# Designing an antibody Fv against a DPANN ferredoxin

The target is a ferredoxin from the DPANN group of archaea, and the binder is an antibody Fv, numbered sequentially along each chain. Every structure and every effect on binding described here comes from computer prediction rather than experiment.

Target: MAKTTVILEKFKCIGCGTCAALCPEFWELEDMKAKLKGSKLKNTSEGEIETLEKDLNKDQLKCNHDCEQNCPVACIQVK

Starting design: VH: QVQLQQSGAELARPGASVKLSCKASGYTSTIYMLSWVKQRTGQGLEWIGENILLTGFTYHNEKFRGKATLTADKSSSTAYVQLSSLTSEDSAVYFCARGTSTRGYPYWGQGTLVTVSA VL: DVLMTQTPLSLPVSLGDQASISCRSSQSLLLLSGSNLLEWYLQKPGQSPKLLIYKASNRASGVPDRFSGSGSGTDFTLKISRVEAEDLGVYYCFQSAHQQKTFGGGTKLEIK

Backbone model:
Amino acid sequence: MAKTTVILEKFKCIGCGTCAALCPEFWELEDMKAKLKGSKLKNTSEGEIETLEKDLNKDQLKCNHDCEQNCPVACIQVK
Amino acid sequence: QVQLQQSGAELARPGASVKLSCKASGYTSTIYMLSWVKQRTGQGLEWIGENILLTGFTYHNEKFRGKATLTADKSSSTAYVQLSSLTSEDSAVYFCARGTSTRGYPYWGQGTLVTVSA
Amino acid sequence: DVLMTQTPLSLPVSLGDQASISCRSSQSLLLLSGSNLLEWYLQKPGQSPKLLIYKASNRASGVPDRFSGSGSGTDFTLKISRVEAEDLGVYYCFQSAHQQKTFGGGTKLEIK
Repeated sequence: MAKTTVILEKFKCIGCGTCAALCPEFWELEDMKAKLKGSKLKNTSEGEIETLEKDLNKDQLKCNHDCEQNCPVACIQVK
Repeated sequence: QVQLQQSGAELARPGASVKLSCKASGYTSTIYMLSWVKQRTGQGLEWIGENILLTGFTYHNEKFRGKATLTADKSSSTAYVQLSSLTSEDSAVYFCARGTSTRGYPYWGQGTLVTVSA
Repeated sequence: DVLMTQTPLSLPVSLGDQASISCRSSQSLLLLSGSNLLEWYLQKPGQSPKLLIYKASNRASGVPDRFSGSGSGTDFTLKISRVEAEDLGVYYCFQSAHQQKTFGGGTKLEIK
């Protein structure tokens, strides 16, 4: 079973709070931006991103996909 | 299945305000995004902004800053757009659309015609 | 803002023809996941827009397989393999990859 990668493009986040409401196990709102719990921070030319590589069970995968699809600025990606 | 019911046509004078509603109903599991789209007669589509029905959060196209105010009532699953300081440029059909950022907007309301006339 | 340019503005066809519509964005629509957040909509006269394609190439539910989307980054194409009368109307591309979401200007598919 391959690990899942969850990506937050933090530089795009507008602080809507949707991810923290839908998936509090993995997401919180910190300083009016989304925060992916347990993630590694990386600086890119476009700004900060956060990544988490982890084996996710069915429910954990679903709640992260719900965050991905309901992010108004598409800053959350699950691959 | 999501159904979107928009409020009825508006006839208004220049300088007035109108508030349009879009009520989401039907079975949905995780579709919380609702966009507003403007279309003037014979013209293309313009994205106005988005309500997040779960949290009440709103997010605007900057072009509509000061013109359109988006609000939502999450208890009734109803989104609103208020258009202020109306001019003839605001005469248009206003659609609401519901979907996700990853799969687009498959659900559209019927549109609300706003006519601004002296 | 991301400018979305559609060509042609008007596309006259005969029924049964293949049609091809281009959409170009001023910025890449490609996400880190490898997905392109580009959609195609059809609006028939007097109707609301109808979603045809999402993520550049995925057909929405109930959309016939004569519709296909392709492209990546900044260049995207919608093809209709055999145009039927019900396909006539205005086609819009739409990007949601950037904070300011934008429609293309539209392409009118009409009978010669």

The heavy chain covers the target's Ile14–Cys16 loop, helix residues Thr18 and Leu22, and the stretch from Glu68 to Val73. The light chain reaches target strand residues Ile7, Glu9 and Gln77, along with Lys12. Each round mutates the reference, meaning the best design so far, which is initially the starting design.

## Round 1

Heavy-chain Ile52 to Leu, heavy-chain Thr55 to Val and light-chain Ala97 to Arg together improve predicted binding, giving a new reference.

In CDR-L3, Arg97 keeps alanine's backbone hydrogen bond to target Lys12 and adds a salt bridge to target Glu9, which plausibly outweighs repulsion from that lysine. In CDR-H2, Leu52 trades target Thr18 for Cys16 while retaining Pro72, and Val55 stays peripheral. No mutation can be credited alone.

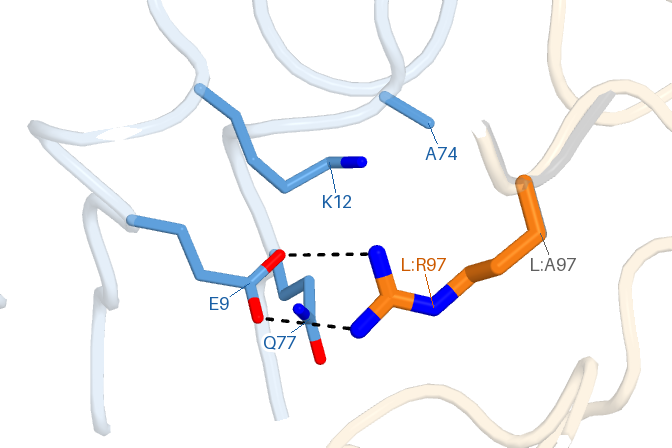
Light-chain Ala97 to Arg beside target Glu9 and Lys12, with the old side chain gray, the new one orange and target residues blue. Here and below, any dashes link polar atoms that lie close in one sampled model; the text follows the consensus of the predictions, so the two can differ.

## Round 2

Light-chain Leu31 to Thr with Leu32 to Ile is predicted to be advantageous, and both are kept.

These CDR-L1 residues face the target's strands. Thr31 rests against target Gln77 as leucine did. Ile32 retains target Ile7 and adds contact with Glu9, though the backbone bond to Lys79 goes. Side chains that branch near the backbone may fit this surface more closely.

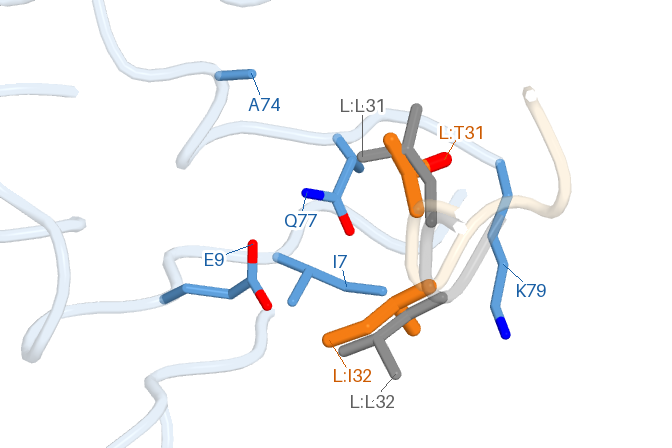
Light-chain Leu31 to Thr and Leu32 to Ile near target Ile7, Glu9 and Gln77.

## Round 3

With light-chain Ser33 to Tyr and Arg97 to Lys, predicted binding is greatly reduced. The reference stands.

Lys97 preserves the positive charge but loses the salt bridge to target Glu9, perhaps because it lacks arginine's reach and broad bonding group. The bulky Tyr33 leaves target Lys79 for Ile7 and Glu9, and light-chain Thr31 loses target Gln77.

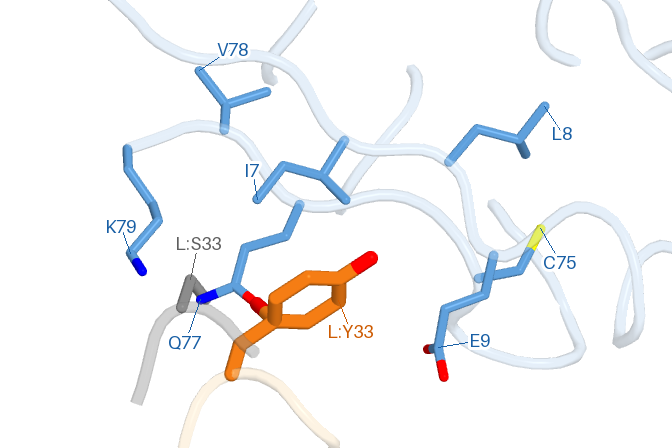
Light-chain Ser33 to Tyr near target Ile7, Glu9 and Gln77.

## Round 4

Heavy-chain Tyr59 to Val with light-chain Ile32 to His is predicted to be damaging, so neither is kept.

In CDR-H2, Tyr59 spans a hydrophobic patch of target Ile14, Pro72 and Val73, whereas the smaller valine reaches only Pro72. His32 gains hydrogen bonds to target Glu9 and touches Ile49, apparently without compensating.

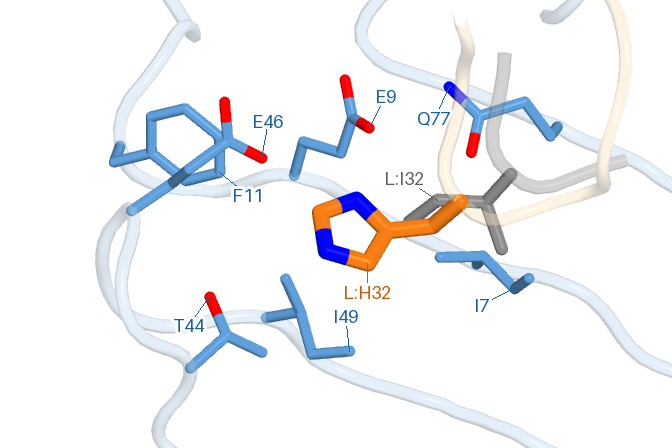
Light-chain Ile32 to His near target Ile7, Glu9 and Ile49.

## Round 5

Predicted binding is reduced by heavy-chain Leu52 to Asn, Val55 to Thr and Ser101 to Glu, and the set is dropped.

In CDR-H3, Ser101 hydrogen-bonds to the target backbone at Gln69, Cys71 and Pro72. The longer, charged glutamate loses all these bonds. Polar Asn52 gives up the nonpolar contacts with target Cys16 and Pro72, while Thr55 picks up target Thr18.

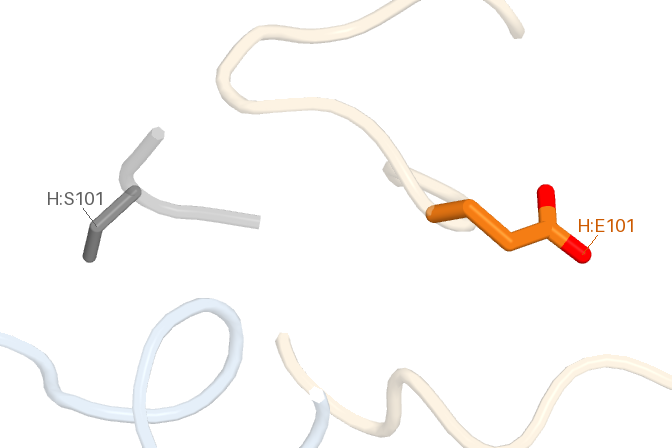
Heavy-chain Ser101 to Glu, with the old binder laid onto the new pose and no target residue close enough to draw.

## Round 6

Heavy-chain Leu52 to Phe and light-chain Gln99 to Asn are predicted to be severely damaging as a pair. Both are discarded.

Phe52 keeps target Pro72 but shifts from Cys16 to Thr18. Heavy-chain Tyr59 and Ser101 both lose target Pro72, suggesting that the ring crowds its neighbors. In CDR-L3, Asn99 keeps glutamine's contacts and adds a bond to target Lys12, so its contacts do not explain the loss.

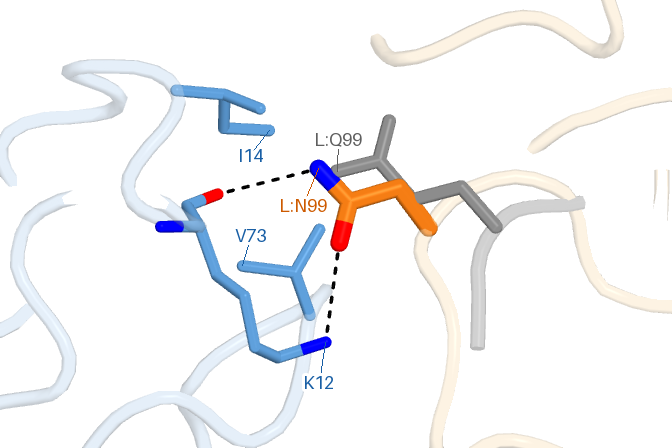
Light-chain Gln99 to Asn beside target Lys12, Ile14 and Val73.

## Round 7

Combining heavy-chain Phe57 to Tyr, Tyr59 to Leu and Ser101 to Met leaves predicted binding much reduced, and the reference holds.

Tyr57 preserves the CDR-H2 contacts with target Ile14 and Cys16, but Leu59 loses target Ile14 and Val73. Met101 lies against the target yet has no hydroxyl, and the bonds to target Cys71 and Pro72 disappear. Either loss could matter.

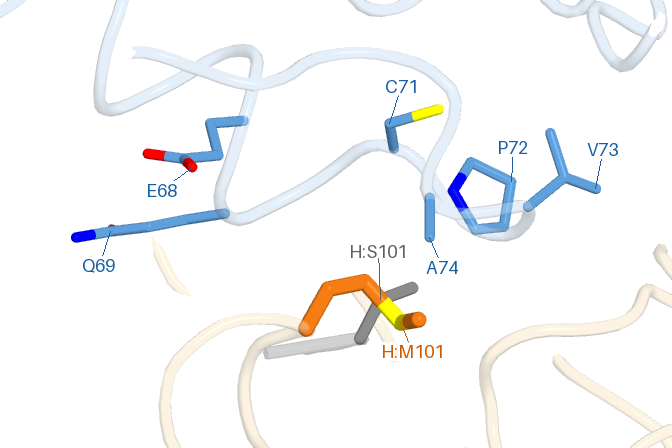
Heavy-chain Ser101 to Met near target Gln69, Cys71, Pro72 and Ala74.

## Round 8

Heavy-chain Tyr59 to Glu with Thr102 to Val reduces predicted binding and is not retained.

Glu59 keeps only target Ile14, and its charge probably suits the hydrophobic patch poorly. In CDR-H3, Val102 holds target Gln69 but loses Glu68.

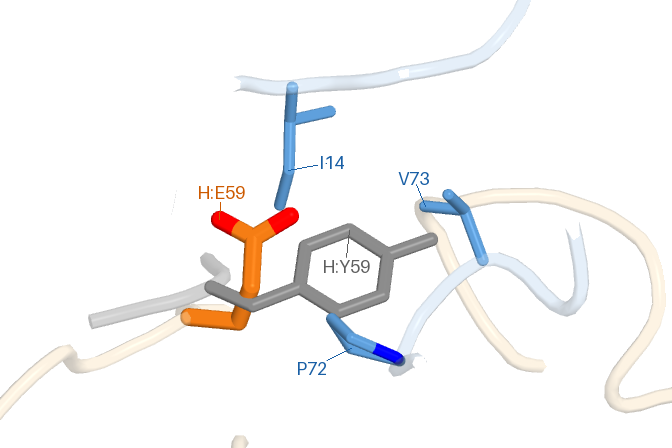
Heavy-chain Tyr59 to Glu beside target Ile14, Pro72 and Val73.

## Round 9

Predicted binding is improved by heavy-chain Ser101 to Thr with light-chain Ser96 to Ala. This becomes the reference.

Threonine preserves the hydroxyl and the bonds to target Gln69 and Cys71. The bond to target Pro72 goes, but a contact with Ala74 appears, plausibly through the added methyl group. Heavy-chain Thr100 and Arg103 also gain interactions with target Gln69. In CDR-L3, Ala96 only grazes target Ala74, as serine did, although its contribution cannot be separated.

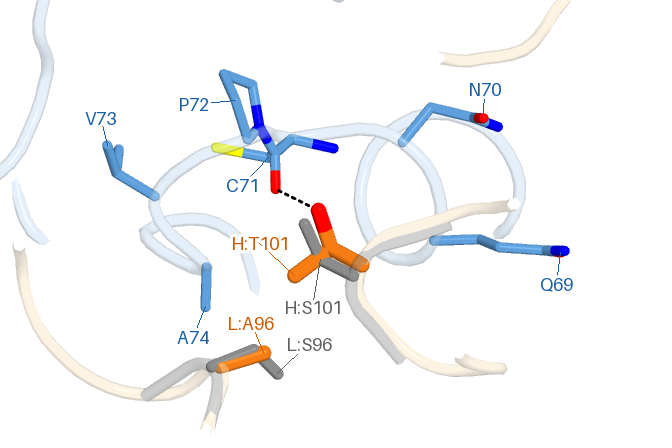
Heavy-chain Ser101 to Thr and light-chain Ser96 to Ala near target Gln69, Cys71 and Ala74.

## Round 10

Heavy-chain Phe57 to Leu, light-chain Ile32 to Leu and light-chain His98 to Tyr greatly reduce predicted binding. None is kept.

Leu57 loses target Ile14, and neighboring Tyr59 loses target Pro72 and Val73. In CDR-L3, Tyr98 forfeits histidine's hydrogen bond to target Lys12. Leu32 touches the same residues as isoleucine, so the visible losses lie elsewhere.

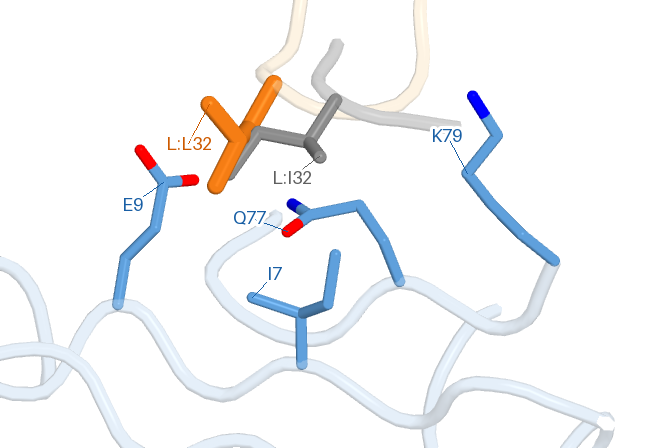
Light-chain Ile32 to Leu near target Ile7 and Glu9.

## Round 11

The combination of heavy-chain Phe57 to Arg, heavy-chain Tyr59 to Lys and light-chain Arg97 to Phe is predicted to be highly damaging and is set aside.

Arg57 bonds to the backbone of target Gly15, but neither it nor Lys59 covers target Ile14. Uncharged Phe97 loses both the salt bridge to target Glu9 and a bond to the backbone of Ala74. Two separate anchors thus appear to weaken at once.

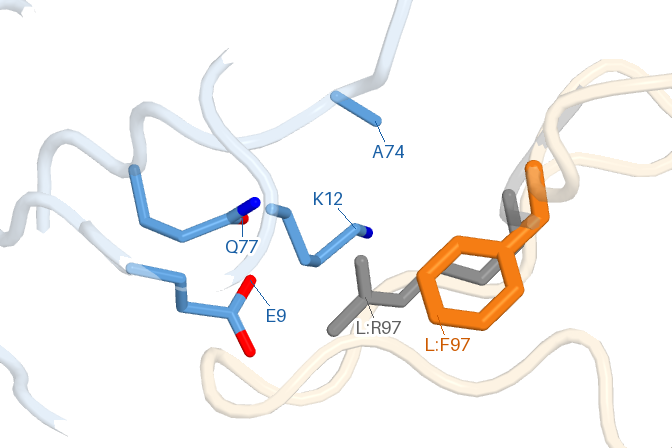
Light-chain Arg97 to Phe near target Glu9, Lys12 and Ala74.

## Round 12

Heavy-chain Phe57 to Lys with light-chain Leu37 to Ile is predicted to be tolerated. With predicted binding essentially unchanged, the reference stays.

Lys57 exchanges contact with target Ile14 for hydrogen bonds to the Gly15 and Cys16 backbone, and Ile37 in CDR-L1 settles against target Ala74. These gains may offset heavy-chain Tyr59 slipping from target Pro72 and Val73 to Cys16.

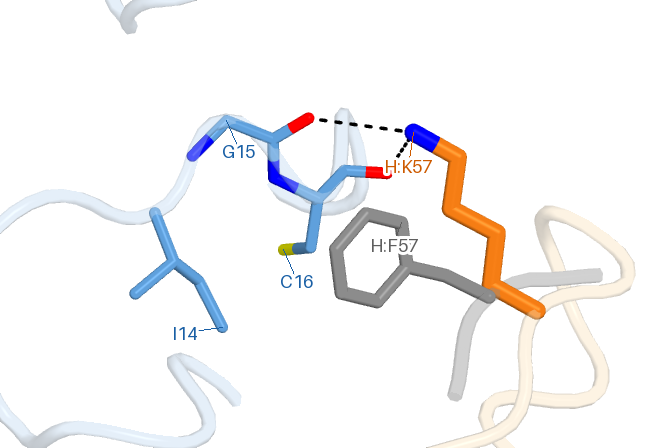
Heavy-chain Phe57 to Lys beside target Ile14, Gly15 and Cys16.

## Round 13

When heavy-chain Tyr32 to Asn accompanies heavy-chain Phe57 to Lys, predicted binding is reduced, and the pair is dropped.

Lys57 bonds as in round 12. In CDR-H1, Tyr32 has no steady target contact in the reference, and Asn32 only brushes target Asn70, but adjacent Ile31 loses target Leu22. The tyrosine may support its loop, or the absence of light-chain Ile37 may matter.

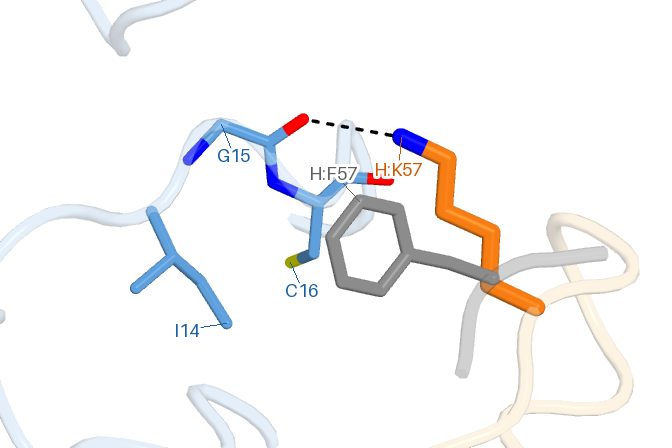
Heavy-chain Phe57 to Lys near the target loop of Ile14, Gly15 and Cys16.

## Round 14

Heavy-chain Met33 to Phe and Thr100 to Leu are together predicted to be damaging. The reference remains.

Phe33 in CDR-H1 adds target Pro72 to its contact with Asn70. Leu100 still touches target Gln69 but cannot supply threonine's side-chain hydrogen bond. Heavy-chain Ile31 loses target Leu22 and heavy-chain Arg103 loses target Gln69, so the extra bulk may unsettle both loops.

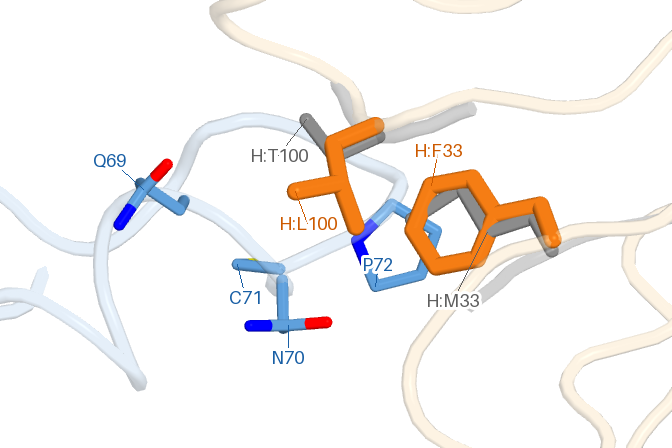
Heavy-chain Met33 to Phe and Thr100 to Leu near target Gln69, Asn70 and Pro72.

## Round 15

Predicted binding is sharply reduced by heavy-chain Phe57 to Leu, heavy-chain Thr101 to Pro and light-chain Arg97 to Lys. All are discarded.

Proline has neither a hydroxyl nor a backbone NH, and the bonds to target Gln69 and Cys71 vanish. As before, Leu57 loses target Ile14, and Lys97 fails to pair with target Glu9.

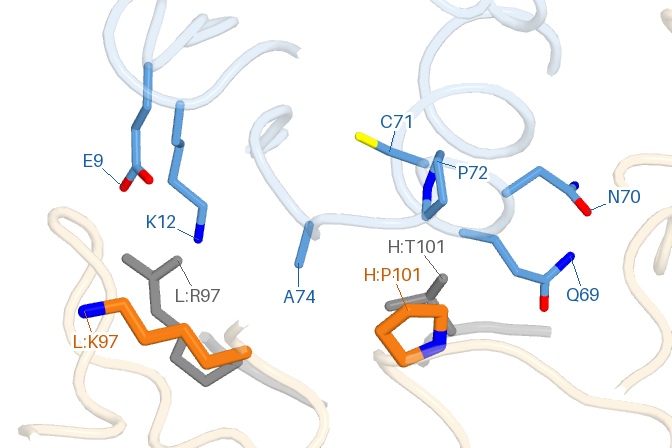
Heavy-chain Thr101 to Pro and light-chain Arg97 to Lys near target Glu9, Gln69 and Cys71.

## The final design

The round 9 design is the best overall, combining the mutations of rounds 1, 2 and 9. Its interface is confidently modelled, and predicted binding is greatly improved over the start.

Final design: VH: QVQLQQSGAELARPGASVKLSCKASGYTSTIYMLSWVKQRTGQGLEWIGENLLLVGFTYHNEKFRGKATLTADKSSSTAYVQLSSLTSEDSAVYFCARGTTTRGYPYWGQGTLVTVSA VL: DVLMTQTPLSLPVSLGDQASISCRSSQSLLTISGSNLLEWYLQKPGQSPKLLIYKASNRASGVPDRFSGSGSGTDFTLKISRVEAEDLGVYYCFQARHQQKTFGGGTKLEIK

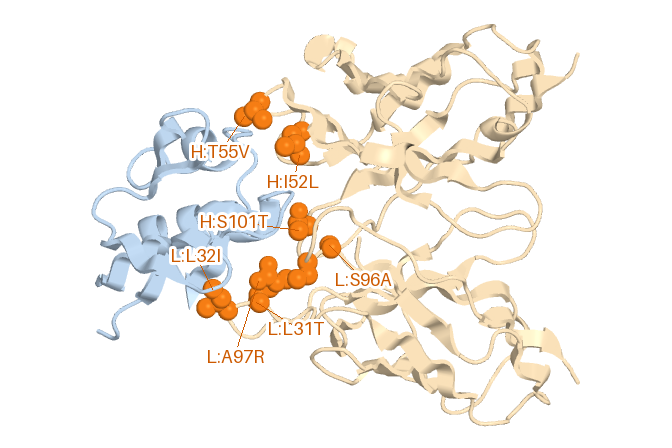
The whole final complex, with the target pale blue, the binder pale orange and side chains that differ from the start as orange spheres.

## What this target wants from a binder

Because mutations come in groups, these preferences are inferences. The predictions favor arginine at light-chain 97 to pair with target Glu9, and a small hydroxyl side chain at heavy-chain 101, with threonine in the best design, to bond to the target backbone around Cys71. Heavy-chain Thr100 adds a bond to target Gln69.

On the hydrophobic patch of target Ile14, Cys16, Pro72 and Val73, they favor heavy-chain Leu52 and the rings of Phe57 and Tyr59, although Lys57 is tolerated in one combination. Light-chain Thr31 and Ile32 suit the target's strands, while light-chain His98 and Gln99 bond to target Lys12.

The predictions argue against replacing light-chain Arg97, even with lysine; against long side chains or proline at heavy-chain 101; against aliphatic or charged residues at heavy-chain 59; and against asparagine or phenylalanine at heavy-chain 52.